The target is enamine/imine deaminase.

Target sequence: MSTIERKQTGPLMSKIVIHNGTVYLSGIVPSPEAEGKDITTQTNSVLEQIDALLQEAGTDKSRLLTAAIWLSDIENDFSTMNGIWETWLDPNGIPTRATVEAKLARPTVNVEIQVTAAL

Starting nanobody, numbered sequentially along the chain: EVQLVESGGGLVQAGGSLRLSCAASGSISGWRIVGWYRQAPGKQRVVVASIFDSGLLIYSNSVKGRFTISRDNAKNTVYLQMNSLKPEDTAVYYCWLKLSSGEYYWGQGTQVTVSS

Backbone model:
């Protein structure tokens, strides 16, 4: 019987769920300090948080499986977000990826990223 | 095979400046990204600054406005100008290169120590 671990659990979501050797993260948005700033600042904030959450779960970005990326303004922000993503990735841990445009939770939030990883 | 050699590290007082250089040698066909990572004691290696073949420049949040990355195509050399240095900038700085083929190369690193 496989155990489900949940970390950083609030009333509506857990930021981390672990099941059958797979780590699932919530969609991660920029920190309050990064909201309203340029897409570089916001993307760096999101990826730093993902690093921390993967570490808390006992894994790291070399073990990524999937990634979903939402941008509020894909026409203007895709190239910069992509550059940051490419430099952030581990070359041996390149995940599957989808990137689309969406209206995000607040006007000051311009990027959101959700990943899964293996333990 | 590509070899990357960093230079310019050292000890500097807080508020000071250093300029790192990274010379690439060997066969470089179709570079895509070149830049700098750093690793502070007990921490993961993290990106500092990058230059893409498109001309895009990317800086980490902690160094924006203080560090400037540049490249001399004629000398096949990448520079990192580090101004307004802080003790938190103390780390081993690594030059790195990604080719359009996807191959990655790392230098051996140069120590930067910022004293308070």
């Amino acid at each position: 019987m496989s155990t489900i671990e949940r970390k950083q659990t609030g009333p509506l979501m857990s930021k981390i769920v672990i099941h059958n050797g797979t780590v699932y993260l919530s969609g991660i948005v920029p920190s309050p300090e990064a909201e309203g700033k340029d897409i570089t600042t916001q993307t760096n904030s999101v990826l730093e948080q993902i690093d921390a959450l993967l570490q808390e779960a006992g894994t790291d970005k070399s073990r990524l499986l999937t990634a979903a990326i939402w941008l509020s303004d894909i026409e203007n922000d895709f190239s910069t977000m992509n550059g940051i993503w490419e430099t952030w990735l581990d070359p041996n841990g390149i995940p599957t990826r989808a990137t689309v445009e969406a209206k995000l939770a607040r006007p000051t939030v311009n990027v959101e990223i959700q990943v899964t990883a293996a333990l | 095979e590509v070899q990357l050699v960093e230079s310019g590290g050292g000890l500097v007082q807080a508020g000071g400046s250093l300029r790192l250089s990274c010379a690439a040698s060997g066969s470089i066909s179709g570079w895509r990204i070149v830049g700098w990572y750093r690793q502070a004691p007990g921490k993961q290696r993290v990106v500092v600054a990058s230059i893409f073949d498109s001309g895009l420049l990317i800086y980490s949040n902690s160094v924006k406005g203080r560090f400037t990355i540049s490249r001399d195509n004629a000398k096949n050399t990448v520079y990192l100008q580090m101004n307004s240095l802080k003790p938190e900038d103390t780390a081993v700085y690594y030059c790195w290169l990604k080719l359009s083929s996807g191959e990655y190369y790392w230098g051996q690193g140069t120590q930067v120590t910022v004293s308070s």

Computation alone supplied the structures and decided whether each change raised, lowered or preserved binding; nothing here was measured.

The first candidate carried two mutations, S50T in CDR2 and Y104L in CDR3. In the starting nanobody, S50 made only a light contact with target T87, while the ring of Y104 packed against target P91. Predicted binding was much weaker, and the starting design remained the current lead. The model no longer settled on a trustworthy placement, so there were no new contacts to read. Leucine is greasy but has no aromatic ring to lay against a proline, which may have mattered; the pairing with S50T leaves the blame unassigned.

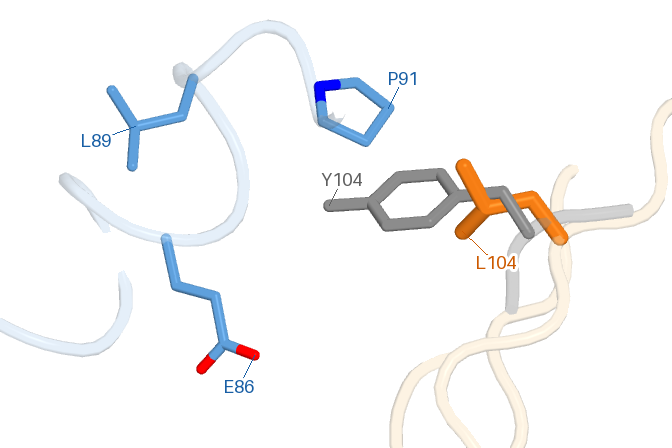
Binder mutation Y104L near target residues E86, L89 and P91, with the old side chain in gray, the new one in orange and the target in blue. These views use one predicted model apiece and draw its polar contacts as dashes; only those that persist from model to model count as bonds in the text.

Next came L56T with Y59F, both in CDR2. L56 lightly touched target S79 and G83. Y59 held target N44 through a hydrogen bond from its own backbone, not its side chain. The modelled interface deteriorated sharply, and the current lead was kept. No reliable pose emerged. Threonine is smaller and more polar than leucine, which may suit position 56 poorly, but the two mutations were not separated.

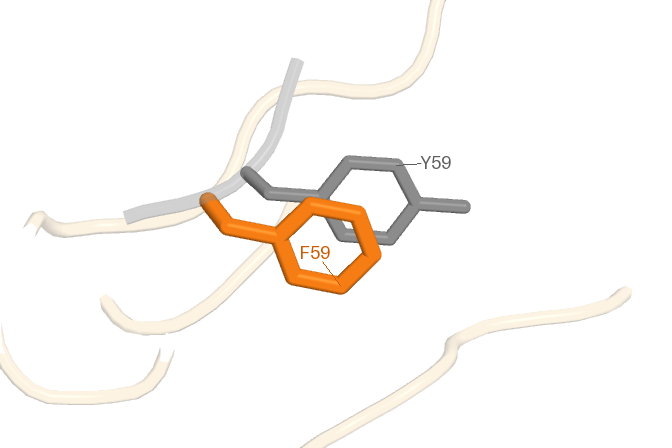
Binder mutation Y59F, with no target residue close enough to be drawn.

Another candidate paired I58V in CDR2 with Y104K in CDR3. I58 packed on target G83 and I84, and Y104 on P91. Predicted binding was greatly reduced, so neither mutation was carried forward. Again the binder could not be placed with confidence. Lysine swaps an aromatic ring for a flexible, charged chain, a plausible loss beside proline, though the trimming of I58 to valine could also have contributed.

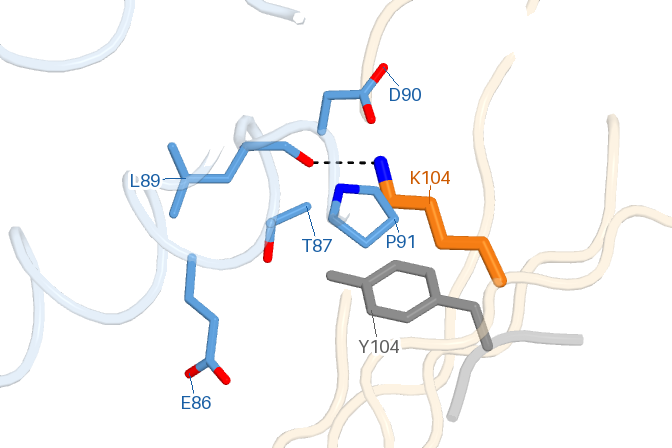
Binder mutation Y104K near target residues E86, T87, L89, D90 and P91.

S50P was then tried by itself, at the CDR2 position that lightly touched target T87. With this one mutation the modelled interface became far worse, and the current lead did not change. The predicted placement was lost. Proline restricts the backbone more than serine does, and this stretch of CDR2 may not tolerate that.

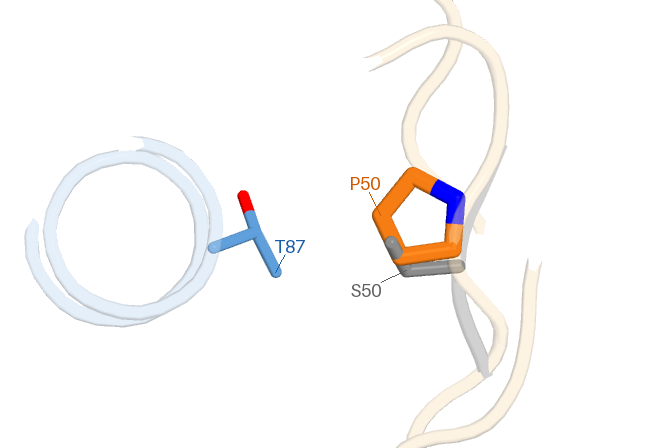
Binder mutation S50P near target residue T87.

The following candidate combined S54D and L56M, both in CDR2. S54 had no lasting contact with the target; L56 brushed S79 and G83. Predicted binding improved, and both mutations were carried into the current lead. D54 still made no lasting contact, while M56 now lightly touched target T80 as well as S79 and G83. Methionine's long, flexible, nonpolar side chain may fit this surface a little better, but the gain belongs to the pair, since neither mutation was tested alone.

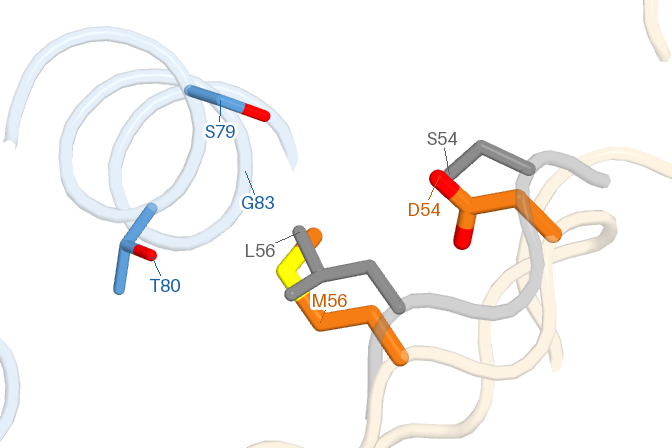
Binder mutations S54D and L56M near target residues S79, T80 and G83.

With D54 and M56 in place, a candidate changed G30S in CDR1 and returned position 56 to leucine, M56L. G30 touched nothing on the target; M56 had its light contacts with S79, T80 and G83. Predicted binding was weaker, and the lead kept G30 and M56. S30 made no contact either, L56 retained only a slight touch on G83, and binder K64 gained a hydrogen bond to target T41. The reduced reach of L56 may explain the loss, although G30S was present too.

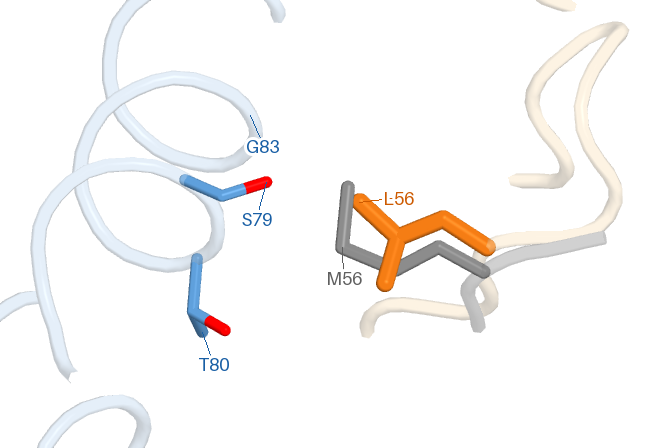
Binder mutation M56L near target residues S79, T80 and G83.

F52Y was a single mutation in CDR2, where the phenylalanine packed on target G83. The modelled interface deteriorated severely, and F52 stayed in the lead. No dependable pose was found. Tyrosine keeps the aromatic ring but adds a polar hydroxyl, which may be unwelcome where the original contact was nonpolar.

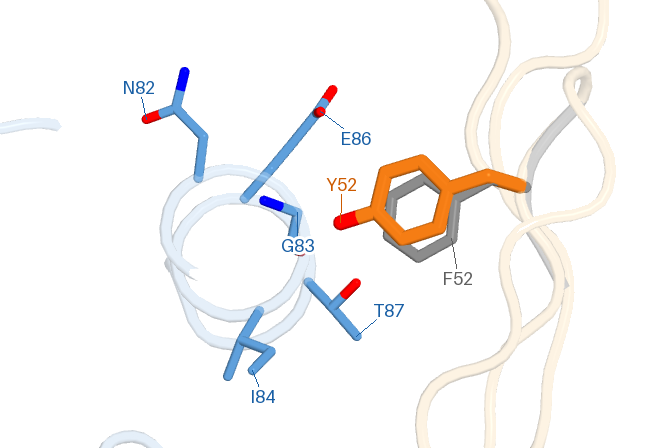
Binder mutation F52Y, laid onto the earlier design's pose, near target residues N82, G83, I84, E86 and T87.

Two CDR2 mutations, S50G and I58M, made up the next candidate. S50 lightly touched target T87, and I58 packed on G83 and I84. Predicted binding was far weaker, and the current lead stood. This time the pose survived: G50 had no lasting contact, while M58 packed on I84 and T87 but no longer on G83. A nonpolar side chain of a different shape was apparently not an adequate replacement for isoleucine, though the loss of the serine side chain may share responsibility.

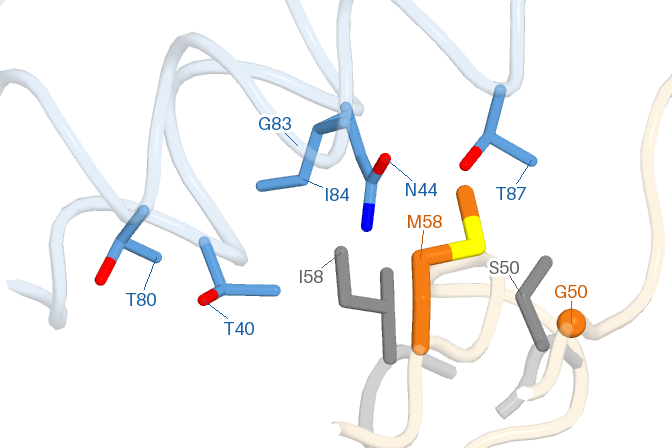
Binder mutations S50G and I58M near target residues T40, N44, T80, G83, I84 and T87.

S101V, in CDR3, replaced a small polar residue that made no lasting contact with the target. Predicted binding was essentially unchanged, and the lead kept S101. V101 made no lasting contact either, which fits the neutral result: a residue that does not meet the target has little direct influence on the interface.

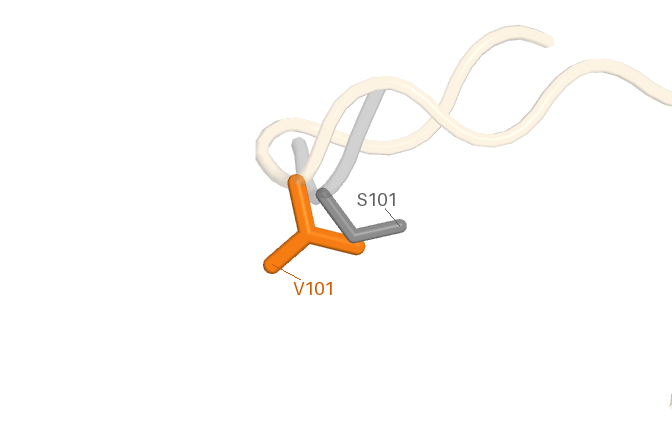
Binder mutation S101V, with no target residue close enough to be drawn.

S50E and Y104N were introduced together, in CDR2 and CDR3. The serine had its light contact with target T87, and the tyrosine packed on P91. Predicted binding dropped heavily, leaving the current lead in place. The model offered no convincing placement. Glutamate is larger than serine and charged, while asparagine lacks tyrosine's ring; either change could be harmful, and the candidate cannot tell them apart.

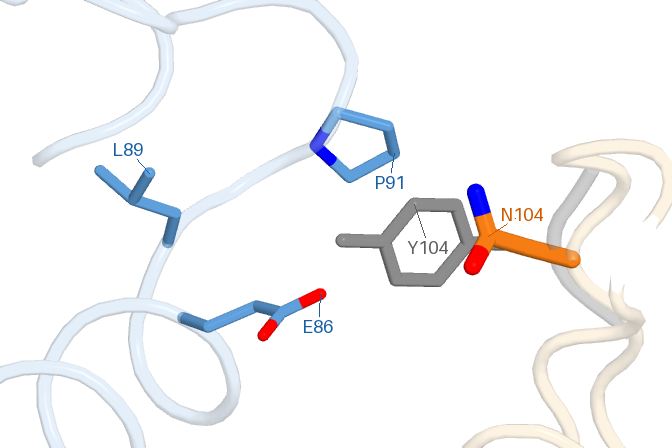
Binder mutation Y104N, laid onto the earlier design's pose, near target residues E86, L89 and P91.

R32F in CDR1 was joined with Y104R in CDR3. R32 formed a salt bridge with target E86, and Y104 packed on P91. The modelled interface was much poorer, and both original residues were retained. Its pose could not be trusted. Phenylalanine has no positive charge to offer E86, a likely cost, but the loss of the tyrosine clouds the comparison.

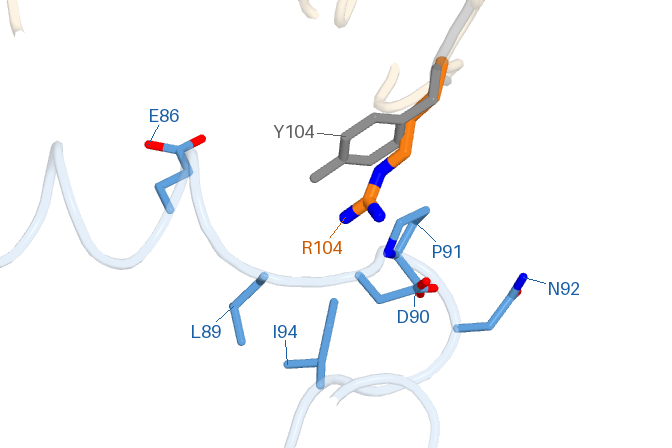
Binder mutation Y104R, laid onto the earlier design's pose, near target residues E86, L89, D90, P91, N92 and I94.

Arginine was placed at two CDR2 positions at once, S50R and Y59R. S50 lightly touched target T87, and Y59 made its backbone hydrogen bond to N44. Predicted binding was again much reduced, and the lead was unaltered. There was no reliable arrangement of the two proteins to examine. Two large, positively charged side chains may be hard to accommodate here, but which one did more harm is unknown.

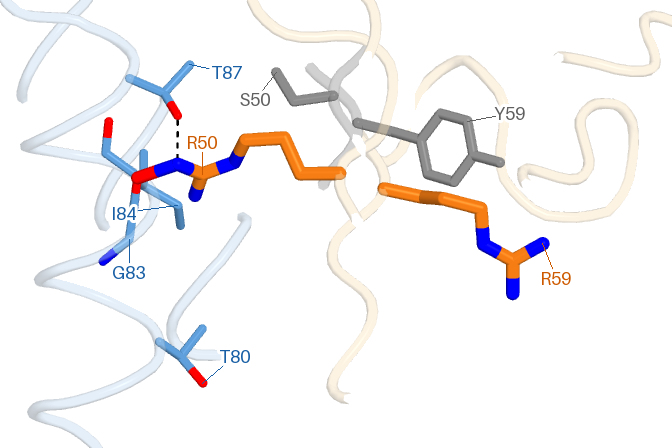
Binder mutations S50R and Y59R near target residues T80, G83, I84 and T87.

M56L was tested once more, now beside G102N in CDR3. M56 lightly touched target S79, T80 and G83; G102 had no lasting contact. The modelled interface deteriorated, though not drastically, and M56 and G102 remained in the lead. L56 still brushed the same three target residues and N102 touched nothing lasting, so the contacts do not explain the decline.

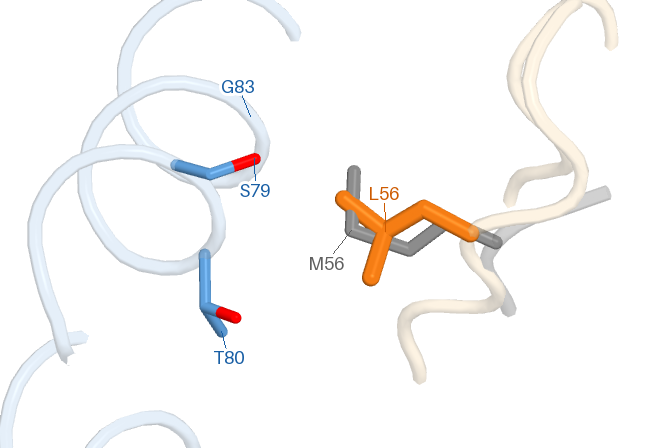
Binder mutation M56L near target residues S79, T80 and G83.

F52L revisited, on its own, the CDR2 residue that packed on target G83. Predicted binding was stronger, and L52 joined D54 and M56 in the current lead. L52 still packed on G83. Elsewhere in the binder, S50 gained a hydrogen bond to target T87, M56 now packed on T80, and R32 packed on E86 as well as keeping its salt bridge. Leucine stays nonpolar but is smaller than phenylalanine, which may have let the surrounding residues settle closer to the target.

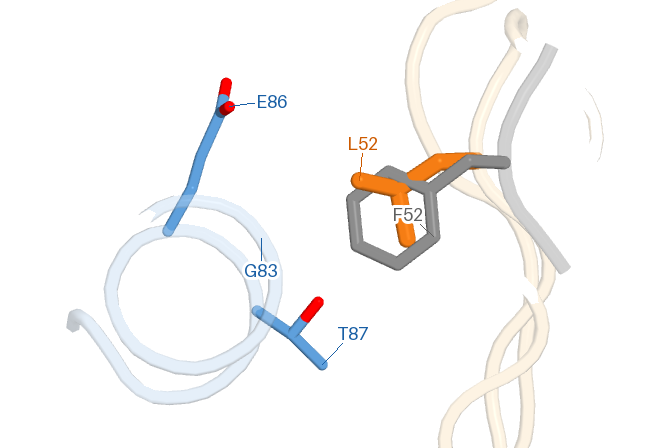
Binder mutation F52L near target residues G83, E86 and T87.

A further candidate changed L52V and I58T, again in CDR2. L52 packed on target G83, and I58 on G83 and I84. Predicted binding was far weaker, and the lead kept both residues. V52 lost its lasting contact, and T58 packed only on I84; M56 began to pack on G83 but evidently did not make up the difference. Both replacements are smaller, so a loss of nonpolar contact is a reasonable explanation, without showing which position mattered more.

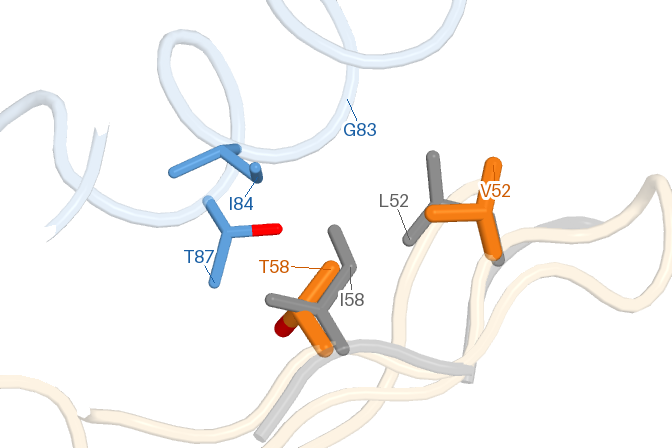
Binder mutations L52V and I58T near target residues G83, I84 and T87.

I33N was a lone mutation in CDR1, where the isoleucine packed on target E86. The modelled interface worsened dramatically, and I33 was kept. The predicted pose did not hold. Asparagine is polar and smaller, and so probably a poor substitute for isoleucine's nonpolar packing.

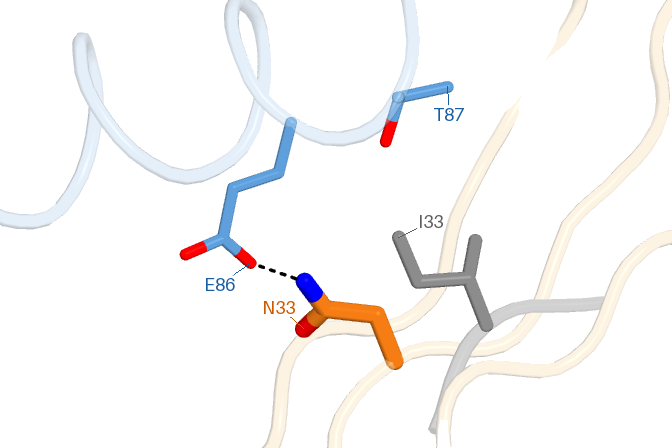
Binder mutation I33N near target residues E86 and T87.

I58Q and Y59F, neighbours in CDR2, were changed together. I58 packed on target G83 and I84, and Y59 contributed its backbone hydrogen bond to N44. Predicted binding was much weaker, and the current lead was preserved. Yet Q58 gained hydrogen bonds to the backbone of G83 and I84 and another to T87, still packing on I84, while F59 kept the backbone bond to N44. Placing a polar side chain where a nonpolar one had packed may cost more than those new bonds return.

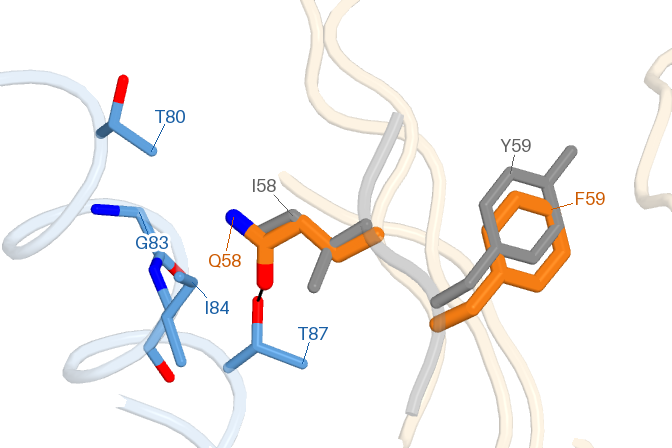
Binder mutations I58Q and Y59F near target residues T80, G83, I84 and T87.

K98N, alone in CDR3, replaced a lysine that formed a salt bridge with target E86. Predicted binding was drastically reduced, and K98 was retained. No confident placement remained. Asparagine is neutral and cannot form that salt bridge, the most likely reason for the drop.

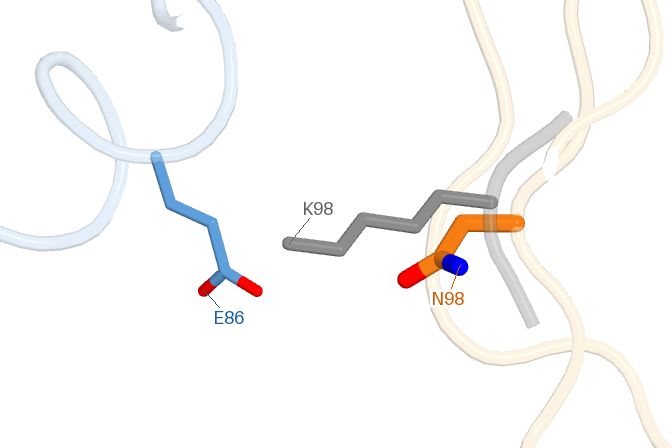
Binder mutation K98N, laid onto the earlier design's pose, near target residue E86.

The best design overall therefore carries F52L, S54D and L56M. Its predicted binding is much stronger than that of the starting nanobody, though the modelled interface earns only moderate confidence.

Final nanobody: EVQLVESGGGLVQAGGSLRLSCAASGSISGWRIVGWYRQAPGKQRVVVASILDDGMLIYSNSVKGRFTISRDNAKNTVYLQMNSLKPEDTAVYYCWLKLSSGEYYWGQGTQVTVSS

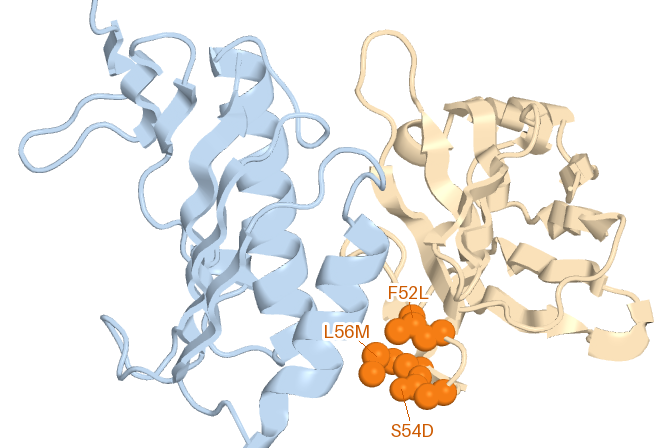
The whole final complex, with the target in pale blue, the binder in pale orange and the side chains that differ from the start as orange spheres.

The predictions favor a binder that meets target E86 with positive charge and nonpolar packing together. K98 should stay positive and I33 nonpolar, as single mutations at each indicate. R32 probably needs its charge too, but it was changed only alongside Y104.

Against G83 and I84, they favor nonpolar side chains of the right size. At position 52, leucine was better than phenylalanine, and tyrosine was poor; valine also failed, but together with I58T. Isoleucine is the safest choice at 58: valine, methionine, threonine and glutamine all did badly, though always with a partner mutation. Methionine is favored at 56, since both returns to leucine coincided with weaker predicted binding, again in company. The part played by D54 is unresolved.

S50 is best left as serine beside T87. Proline failed there alone, and threonine, glycine, glutamate and arginine failed in combinations. An aromatic residue at 104 suits P91; leucine, lysine, asparagine and arginine all lack a ring, and every candidate containing one of them fared badly, though none was tested alone. Y59 reaches N44 through its backbone, so its side chain's role remains uncertain.

Y37, N61, K64 and W96 also contact the target in the model and were never varied, so keeping them is the cautious course. What to avoid, above all, is removing charge opposite E86, putting polar groups into the nonpolar contacts around G83, and assuming that extra hydrogen bonds will repay lost packing.